Nanobody replacements at the active site of a Berkelbacteria thioredoxin

A tryptophan just ahead of the Cys-Gly-Pro-Cys redox motif is the landmark of this site on the target, thioredoxin from Candidatus Berkelbacteria. Around it lie loops with mostly nonpolar side chains and accessible backbone. The binder is a nanobody (VHH). All structures and changes in binding described here come from computation, not experiment.

Target sequence: MKENVTLLDFWAAWCGPCKIMHPVIEELEHEFAGKVRVVKVNVDEPTSQKMVEQYQVGAMPTYIVEKDGNVVVQYVGTQSKRTLVEALNKALD

Starting nanobody: QVQLVESGGGVVQAGGSLRLSCAASGSGFRIETMAWYRQAPGNVRRLVAAIKAADGATNYEDSVRGRFTISRDNAENTVSLQMNSLKPEDTAIYYCNVKSFNYDLDADMVSWGQGTQVTVSS

The two are predicted to dock like this:
Amino acid sequence: MKENVTLLDFWAAWCGPCKIMHPVIEELEHEFAGKVRVVKVNVDEPTSQKMVEQYQVGAMPTYIVEKDGNVVVQYVGTQSKRTLVEALNKALD
Amino acid sequence: QVQLVESGGGVVQAGGSLRLSCAASGSGFRIETMAWYRQAPGNVRRLVAAIKAADGATNYEDSVRGRFTISRDNAENTVSLQMNSLKPEDTAIYYCNVKSFNYDLDADMVSWGQGTQVTVSS
Repeated sequence: MKENVTLLDFWAAWCGPCKIMHPVIEELEHEFAGKVRVVKVNVDEPTSQKMVEQYQVGAMPTYIVEKDGNVVVQYVGTQSKRTLVEALNKALD
Repeated sequence: QVQLVESGGGVVQAGGSLRLSCAASGSGFRIETMAWYRQAPGNVRRLVAAIKAADGATNYEDSVRGRFTISRDNAENTVSLQMNSLKPEDTAIYYCNVKSFNYDLDADMVSWGQGTQVTVSS
């Protein structure tokens, strides 16, 4: 089945909190493989600017959960794994 | 949240000078880098000059080196760009940019000013 739930992860190489969250996002990718598409968006890449503007991202990390292309929830800053798991599970229901 | 107020800009003849200023205000953040970017019509926004808050280290685009000087007033969280020996190719919208750490969000932030037009006529 196609994944219809997406986790967008907006990050930057210079972002300390993003580095802290990296292993958490890796765990989520593993645990939700086949269920959730994880899209990592490096805000410093020129090709990412449309998405950065579209979602009006001004802080890193920013986590956005989408279902069928519609934003369900947005978090700014570091998040617990539990918070992200709960959001993803709710979007999958 | 960081709020940016830009000033300066305008129209000047080639060889002239302008000084841009940008003040960052608000609470709950630590400024990491202040910078000026510019965008000429039909082009992408590009870095002109940057200054690090921690040590005052500066970085300049090659085409402005020796002509432009970025400086920072630590007490006022203000960054300035002194632009000397201006050329028609310096014509662009100039944007203040601030990278900061927000203590409440535990996040790094990028903030942009509204932009100010600089026009250099021959």

The starting design binds through CDR3 in the model. Its Lys99, Asp108 and Val110 gather around target Trp14, while Phe101 meets target Pro17, Asp106 meets target Thr78 and Met109 meets target Ala59. Each variant is built on the best design so far and compared with it.

1. The CDR3 replacement D108F is expected to reduce affinity. Binder Asp108 lies against target Trp14 and Cys15, hydrogen-bonds to the backbone of Gly16 and pairs its own backbone with that of Met60. With phenylalanine, the nanobody cannot be placed reliably. The ring has no way to make the Gly16 bond and may be too bulky for this spot.

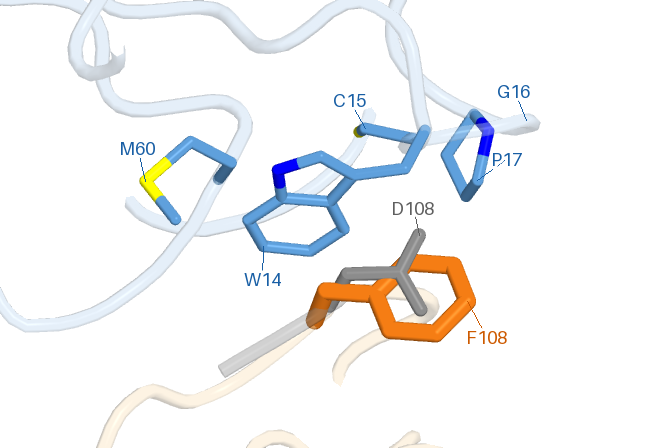
D108F beside target Trp14, Cys15, Gly16 and Met60, with the old side chain in gray, the new one in orange and target residues in blue. Only one of the repeated predictions is pictured each time, with dashes for its possible hydrogen bonds; a bond that most other predictions lack is treated as absent in the text.

2. Combining F101W with D108F is also expected to lower affinity. Binder Phe101 normally rests on target Pro17, a common pairing of aromatic and proline rings. Both replacements add bulk near the redox motif, and no dependable binding arrangement emerges. Since D108F is unfavorable alone, the effect of the tryptophan remains unclear.

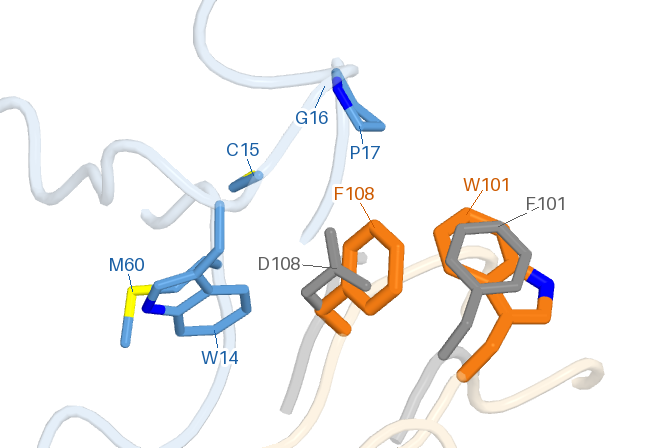
F101W and D108F with target Trp14, Cys15, Pro17 and Met60.

3. V110Q, further along CDR3, is expected to enhance affinity. Binder Val110 touches target Trp14 and shares a backbone hydrogen bond with Gly58. Glutamine keeps the tryptophan contact, although the backbone bond is absent from this model, so the contacts do not explain the gain. V110Q is carried forward.

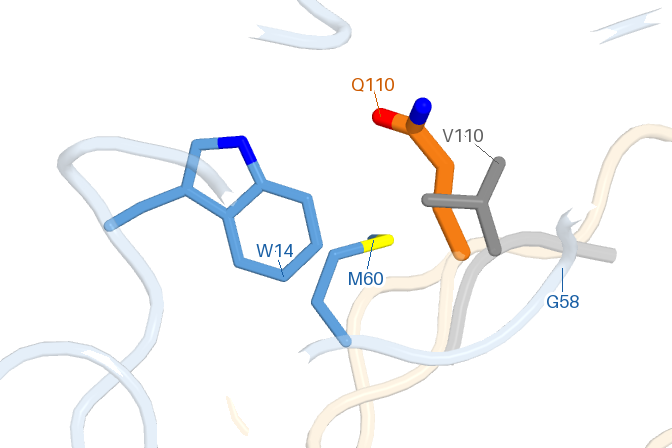
V110Q next to target Trp14, Gly58 and Met60.

4. Reduced affinity is expected from D106S with D108E. Binder Asp106 holds target Thr78 through close contact and two hydrogen bonds, one between backbones, whereas serine only grazes that area. Glu108 keeps the contacts with target Trp14, Cys15 and Met60 and reaches Pro17, but gives up the Gly16 bond. Lost hydrogen bonding at either position could be responsible.

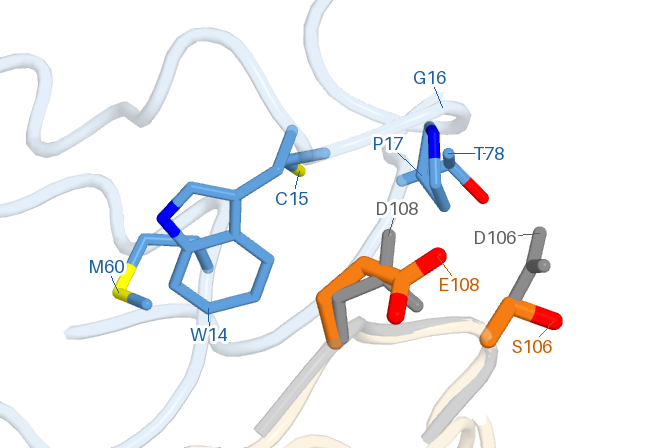
D106S and D108E among target Trp14, Gly16, Pro17, Met60 and Thr78.

5. L105Y, in CDR3, is expected to reduce affinity sharply. Binder Leu105 makes a hydrophobic contact with target Val76, and the tyrosine variant has no trustworthy placement on the target. The loop, with its present neighboring residues, may have trouble accommodating the longer, more rigid side chain.

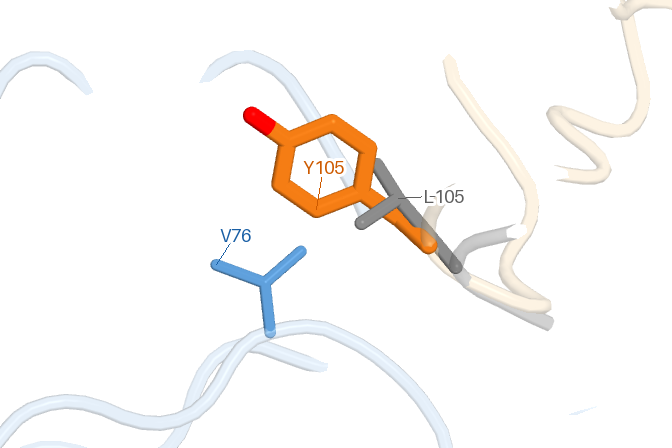
L105Y near target Val76, with the variant overlaid on the earlier design's pose.

6. With A107L, affinity is expected to fall. Binder Ala107 makes only glancing contact, while leucine presses against target Ala59 and Val76, and the nanobody shifts. Its framework residues Val44 and Arg45 now reach target Pro46 and Gln49, but CDR3 loses the Phe101 contact with Pro17, the Leu105 contact with Val76 and the Asp106 backbone bond to Thr78. The added bulk seems to lever the loop out of place.

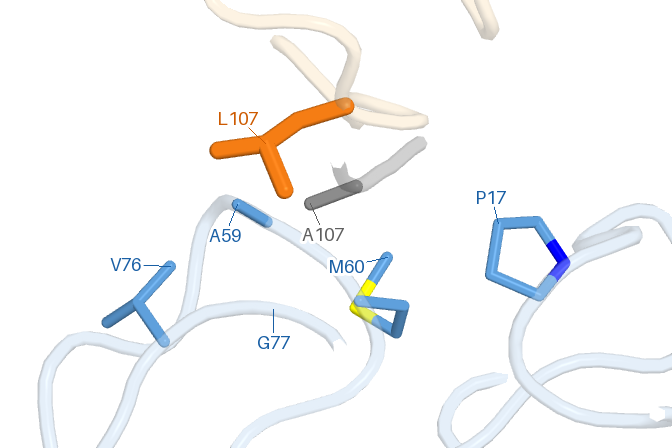
A107L amid target Pro17, Ala59, Met60, Val76 and Gly77.

7. The paired replacements D108V and M109F are expected to enhance affinity. Binder Val108 loses the bond to target Gly16, but keeps Trp14, Cys15 and the Met60 backbone bond and adds Pro17. Phe109 takes over methionine's contact with target Ala59. Nearby, binder Asp106 gains contact with Pro17 as Leu105 slips off Val76. A compact hydrophobic residue and an aromatic ring plausibly suit this nonpolar patch, though neither can be credited separately. Both join Gln110 in the best design so far.

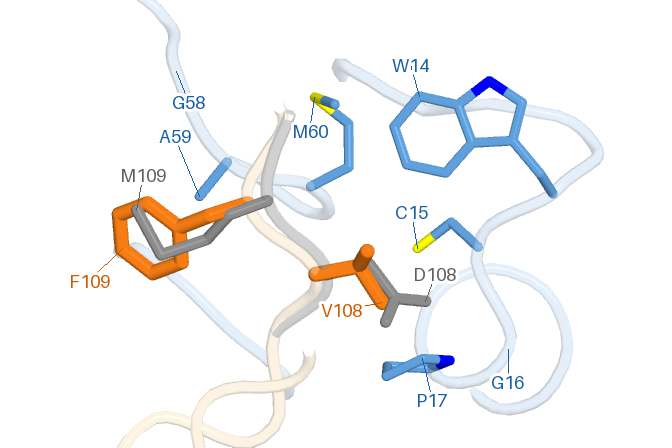
D108V and M109F against target Trp14, Cys15, Pro17, Ala59 and Met60.

8. T33W in CDR1, together with D106R, is expected to reduce affinity greatly. Binder Thr33 has no lasting contact, and tryptophan there merely brushes target Trp14. Arg106 retains the backbone bond to target Thr78 but loses aspartate's other hydrogen bond and its fit against Pro17 and Thr78. New contacts from binder Val44, Arg45 and Gln110 to target Pro46, Gln49 and Met60, respectively, apparently fail to compensate.

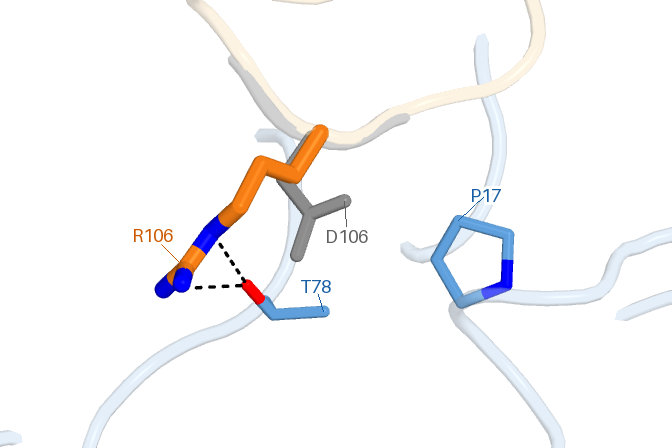
D106R beside target Pro17 and Thr78.

9. Pairing D106R with the CDR2 replacement A57P is expected to weaken binding. Neither alanine nor proline at binder position 57 engages the target consistently. Arg106 again keeps only the backbone bond to target Thr78. The loss of aspartate's side-chain contacts is the likelier cause, although proline could affect the shape of CDR2.

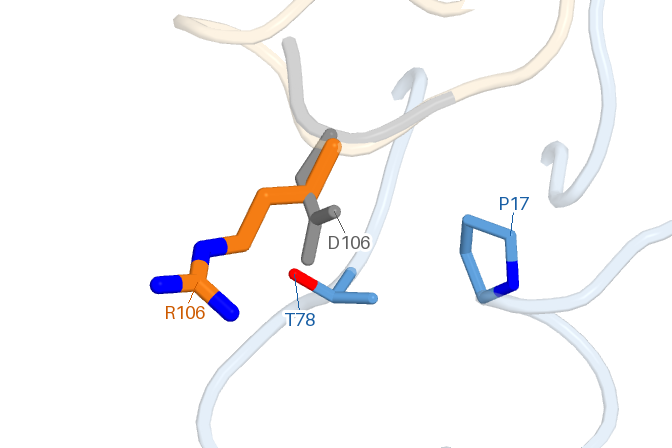
The D106R replacement of this pair, with target Pro17 and Thr78.

10. L105Y with Q110V, which restores the starting valine, is expected to enhance affinity. Binder Leu105 by now only skims the target, whereas Tyr105 settles against target Val76. Binder Phe109 also reaches Val76, and Asp106 leaves Pro17. At position 110, both residues contact target Trp14 and bond to the Gly58 backbone in this setting. The contrast with variant 5 suggests that tyrosine's effect depends on positions 108 to 110, all of which now differ. Both replacements are kept, with their separate contributions unresolved.

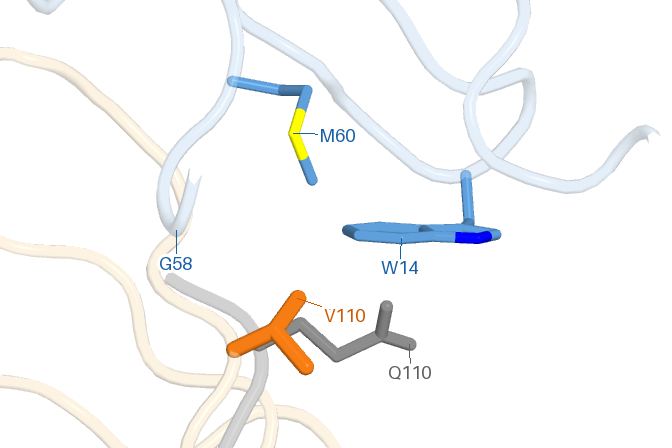
Q110V alongside target Trp14, Gly58 and Met60.

11. A large drop in affinity is expected for Y105F with V108Q. Binder Phe105 still meets target Val76, and Gln108 preserves valine's contacts with Trp14, Cys15, Pro17 and Met60, so the contacts leave the drop unexplained. Placing a polar amide among nonpolar groups may be costly, as may removing the tyrosine hydroxyl.

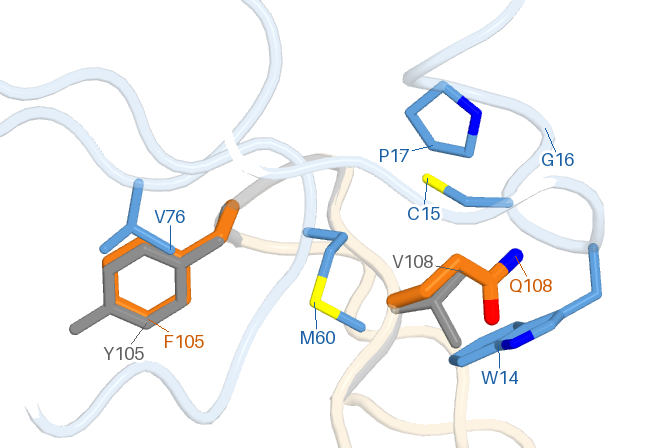
Y105F and V108Q with target Trp14, Cys15, Pro17, Met60 and Val76.

12. Y105W and D106Q together are expected to reduce affinity markedly. Binder Trp105 makes only faint contact where tyrosine sits against target Val76, and Phe109 loses Val76 too. Gln106 holds target Thr78 by the backbone bond alone. Both larger side chains appear to fit this edge of the site poorly, but their effects cannot be separated.

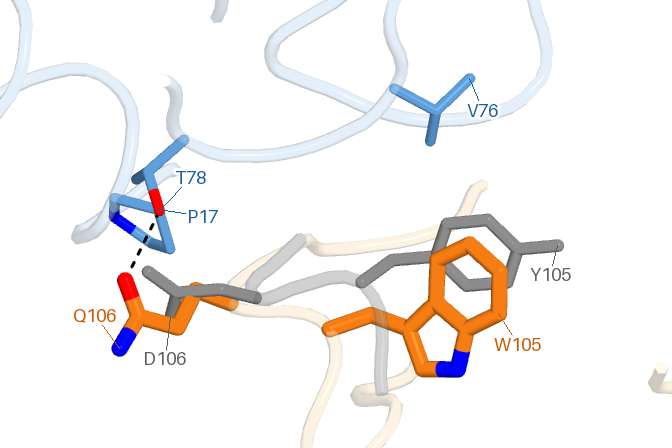
Y105W and D106Q near target Pro17, Val76 and Thr78.

13. A57P and D106R, now applied to the design containing Tyr105 and Val110, are expected to cut affinity steeply. Binder Ala57 has no stable contact to lose, while Asp106 is doubly hydrogen-bonded to target Thr78. Unlike variant 9, this one yields no reliable complex, so its new contacts are unknown.

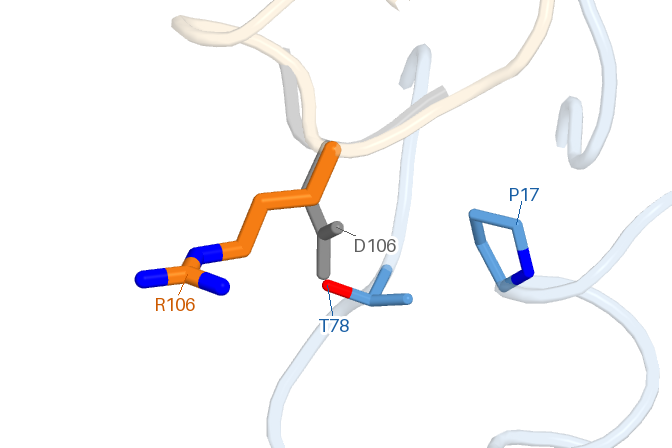
D106R by target Pro17 and Thr78, with the variant superimposed on the earlier design's pose.

14. The CDR3 pair K99D and F109L is expected to reduce affinity substantially. Binder Lys99 lies along target Trp14, and Phe109 spans target Ala59 and Val76. The variant's position on the target is uncertain. Aspartate lacks the long chain and positive charge that suit an indole ring, and leucine may not bridge the same distance as phenylalanine. Either could matter.

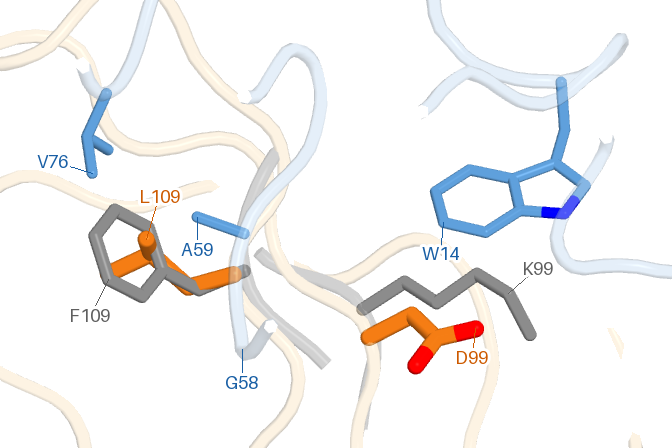
K99D and F109L with target Trp14, Gly58, Ala59 and Val76.

15. On its own, D106R is expected to reduce affinity severely. Binder Asp106 fits against target Thr78 with two hydrogen bonds, whereas arginine leaves no convincing bound arrangement. This isolates the replacement shared by variants 8, 9 and 13, and suggests that a long, positive side chain cannot stand in for a short hydrogen-bond acceptor beside the threonine.

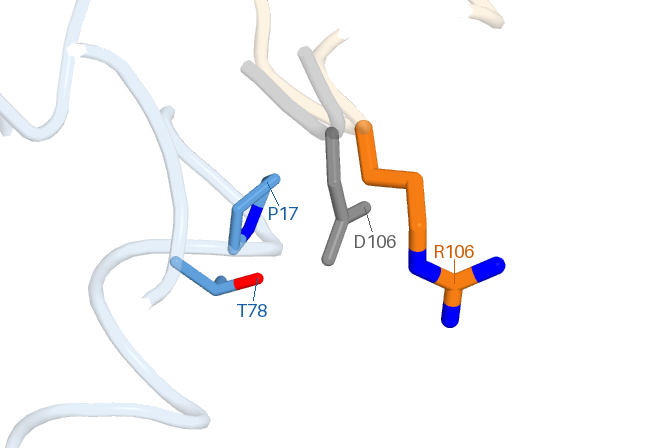
D106R alone, laid onto the earlier design's pose beside target Pro17 and Thr78.

16. For V108R with F109Y, much lower affinity is expected. Binder Val108 nestles among target Trp14, Cys15 and Pro17, and Phe109 covers target Ala59 and Val76. The variant cannot be positioned with confidence. It brings a bulky charged group and a hydroxyl to largely nonpolar surfaces, and either may be poorly tolerated.

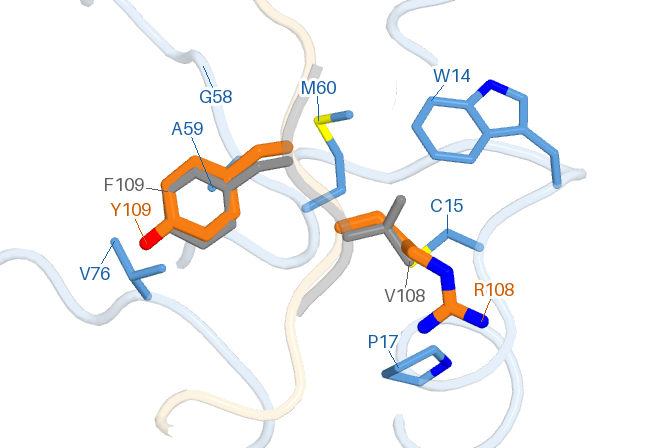
V108R and F109Y among target Trp14, Cys15, Pro17, Ala59 and Val76.

The best design overall is variant 10. It differs from the start by L105Y, D108V and M109F, position 110 having returned to valine. Its interface is modelled with confidence, and its predicted affinity is far higher than that of the starting nanobody.

Final nanobody: QVQLVESGGGVVQAGGSLRLSCAASGSGFRIETMAWYRQAPGNVRRLVAAIKAADGATNYEDSVRGRFTISRDNAENTVSLQMNSLKPEDTAIYYCNVKSFNYDYDAVFVSWGQGTQVTVSS

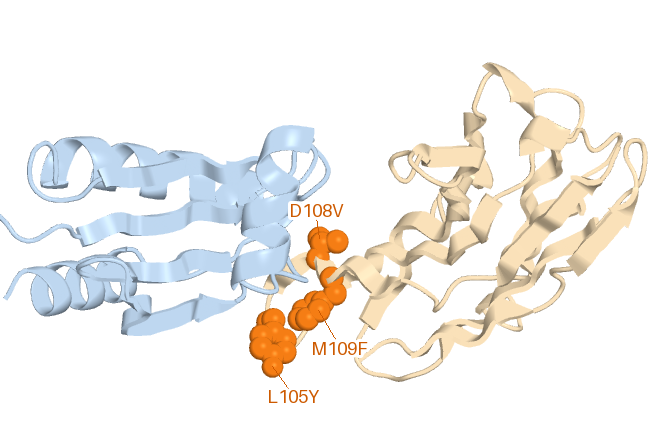
The whole final complex, with the target in pale blue, the binder in pale orange and side chains that differ from the start as orange spheres.

For this target, the predictions favor a CDR3 that combines backbone pairing with close nonpolar contact. Binder positions 106, 108 and 110 bond to the backbones of target Thr78, Met60 and Gly58, respectively. Position 106 is best served by aspartate, whose side chain adds a second bond to Thr78. Around the redox motif, the favored design sets the long Lys99 and the compact Val108 and Val110 against target Trp14, with aromatic Phe101 on Pro17. Glutamine can also serve at 110. The rings of Phe109 and Tyr105 cover the target's Ala59 and Val76 patch, though tyrosine is favored only in the company of Val108, Phe109 and Val110.

The predictions argue most directly against arginine at binder position 106, leucine in place of the small Ala107, and phenylalanine at 108. On the weaker evidence of paired replacements, they also discourage serine or glutamine at 106, long polar or charged side chains at 108, tryptophan at 105, and giving up Lys99 or Phe109.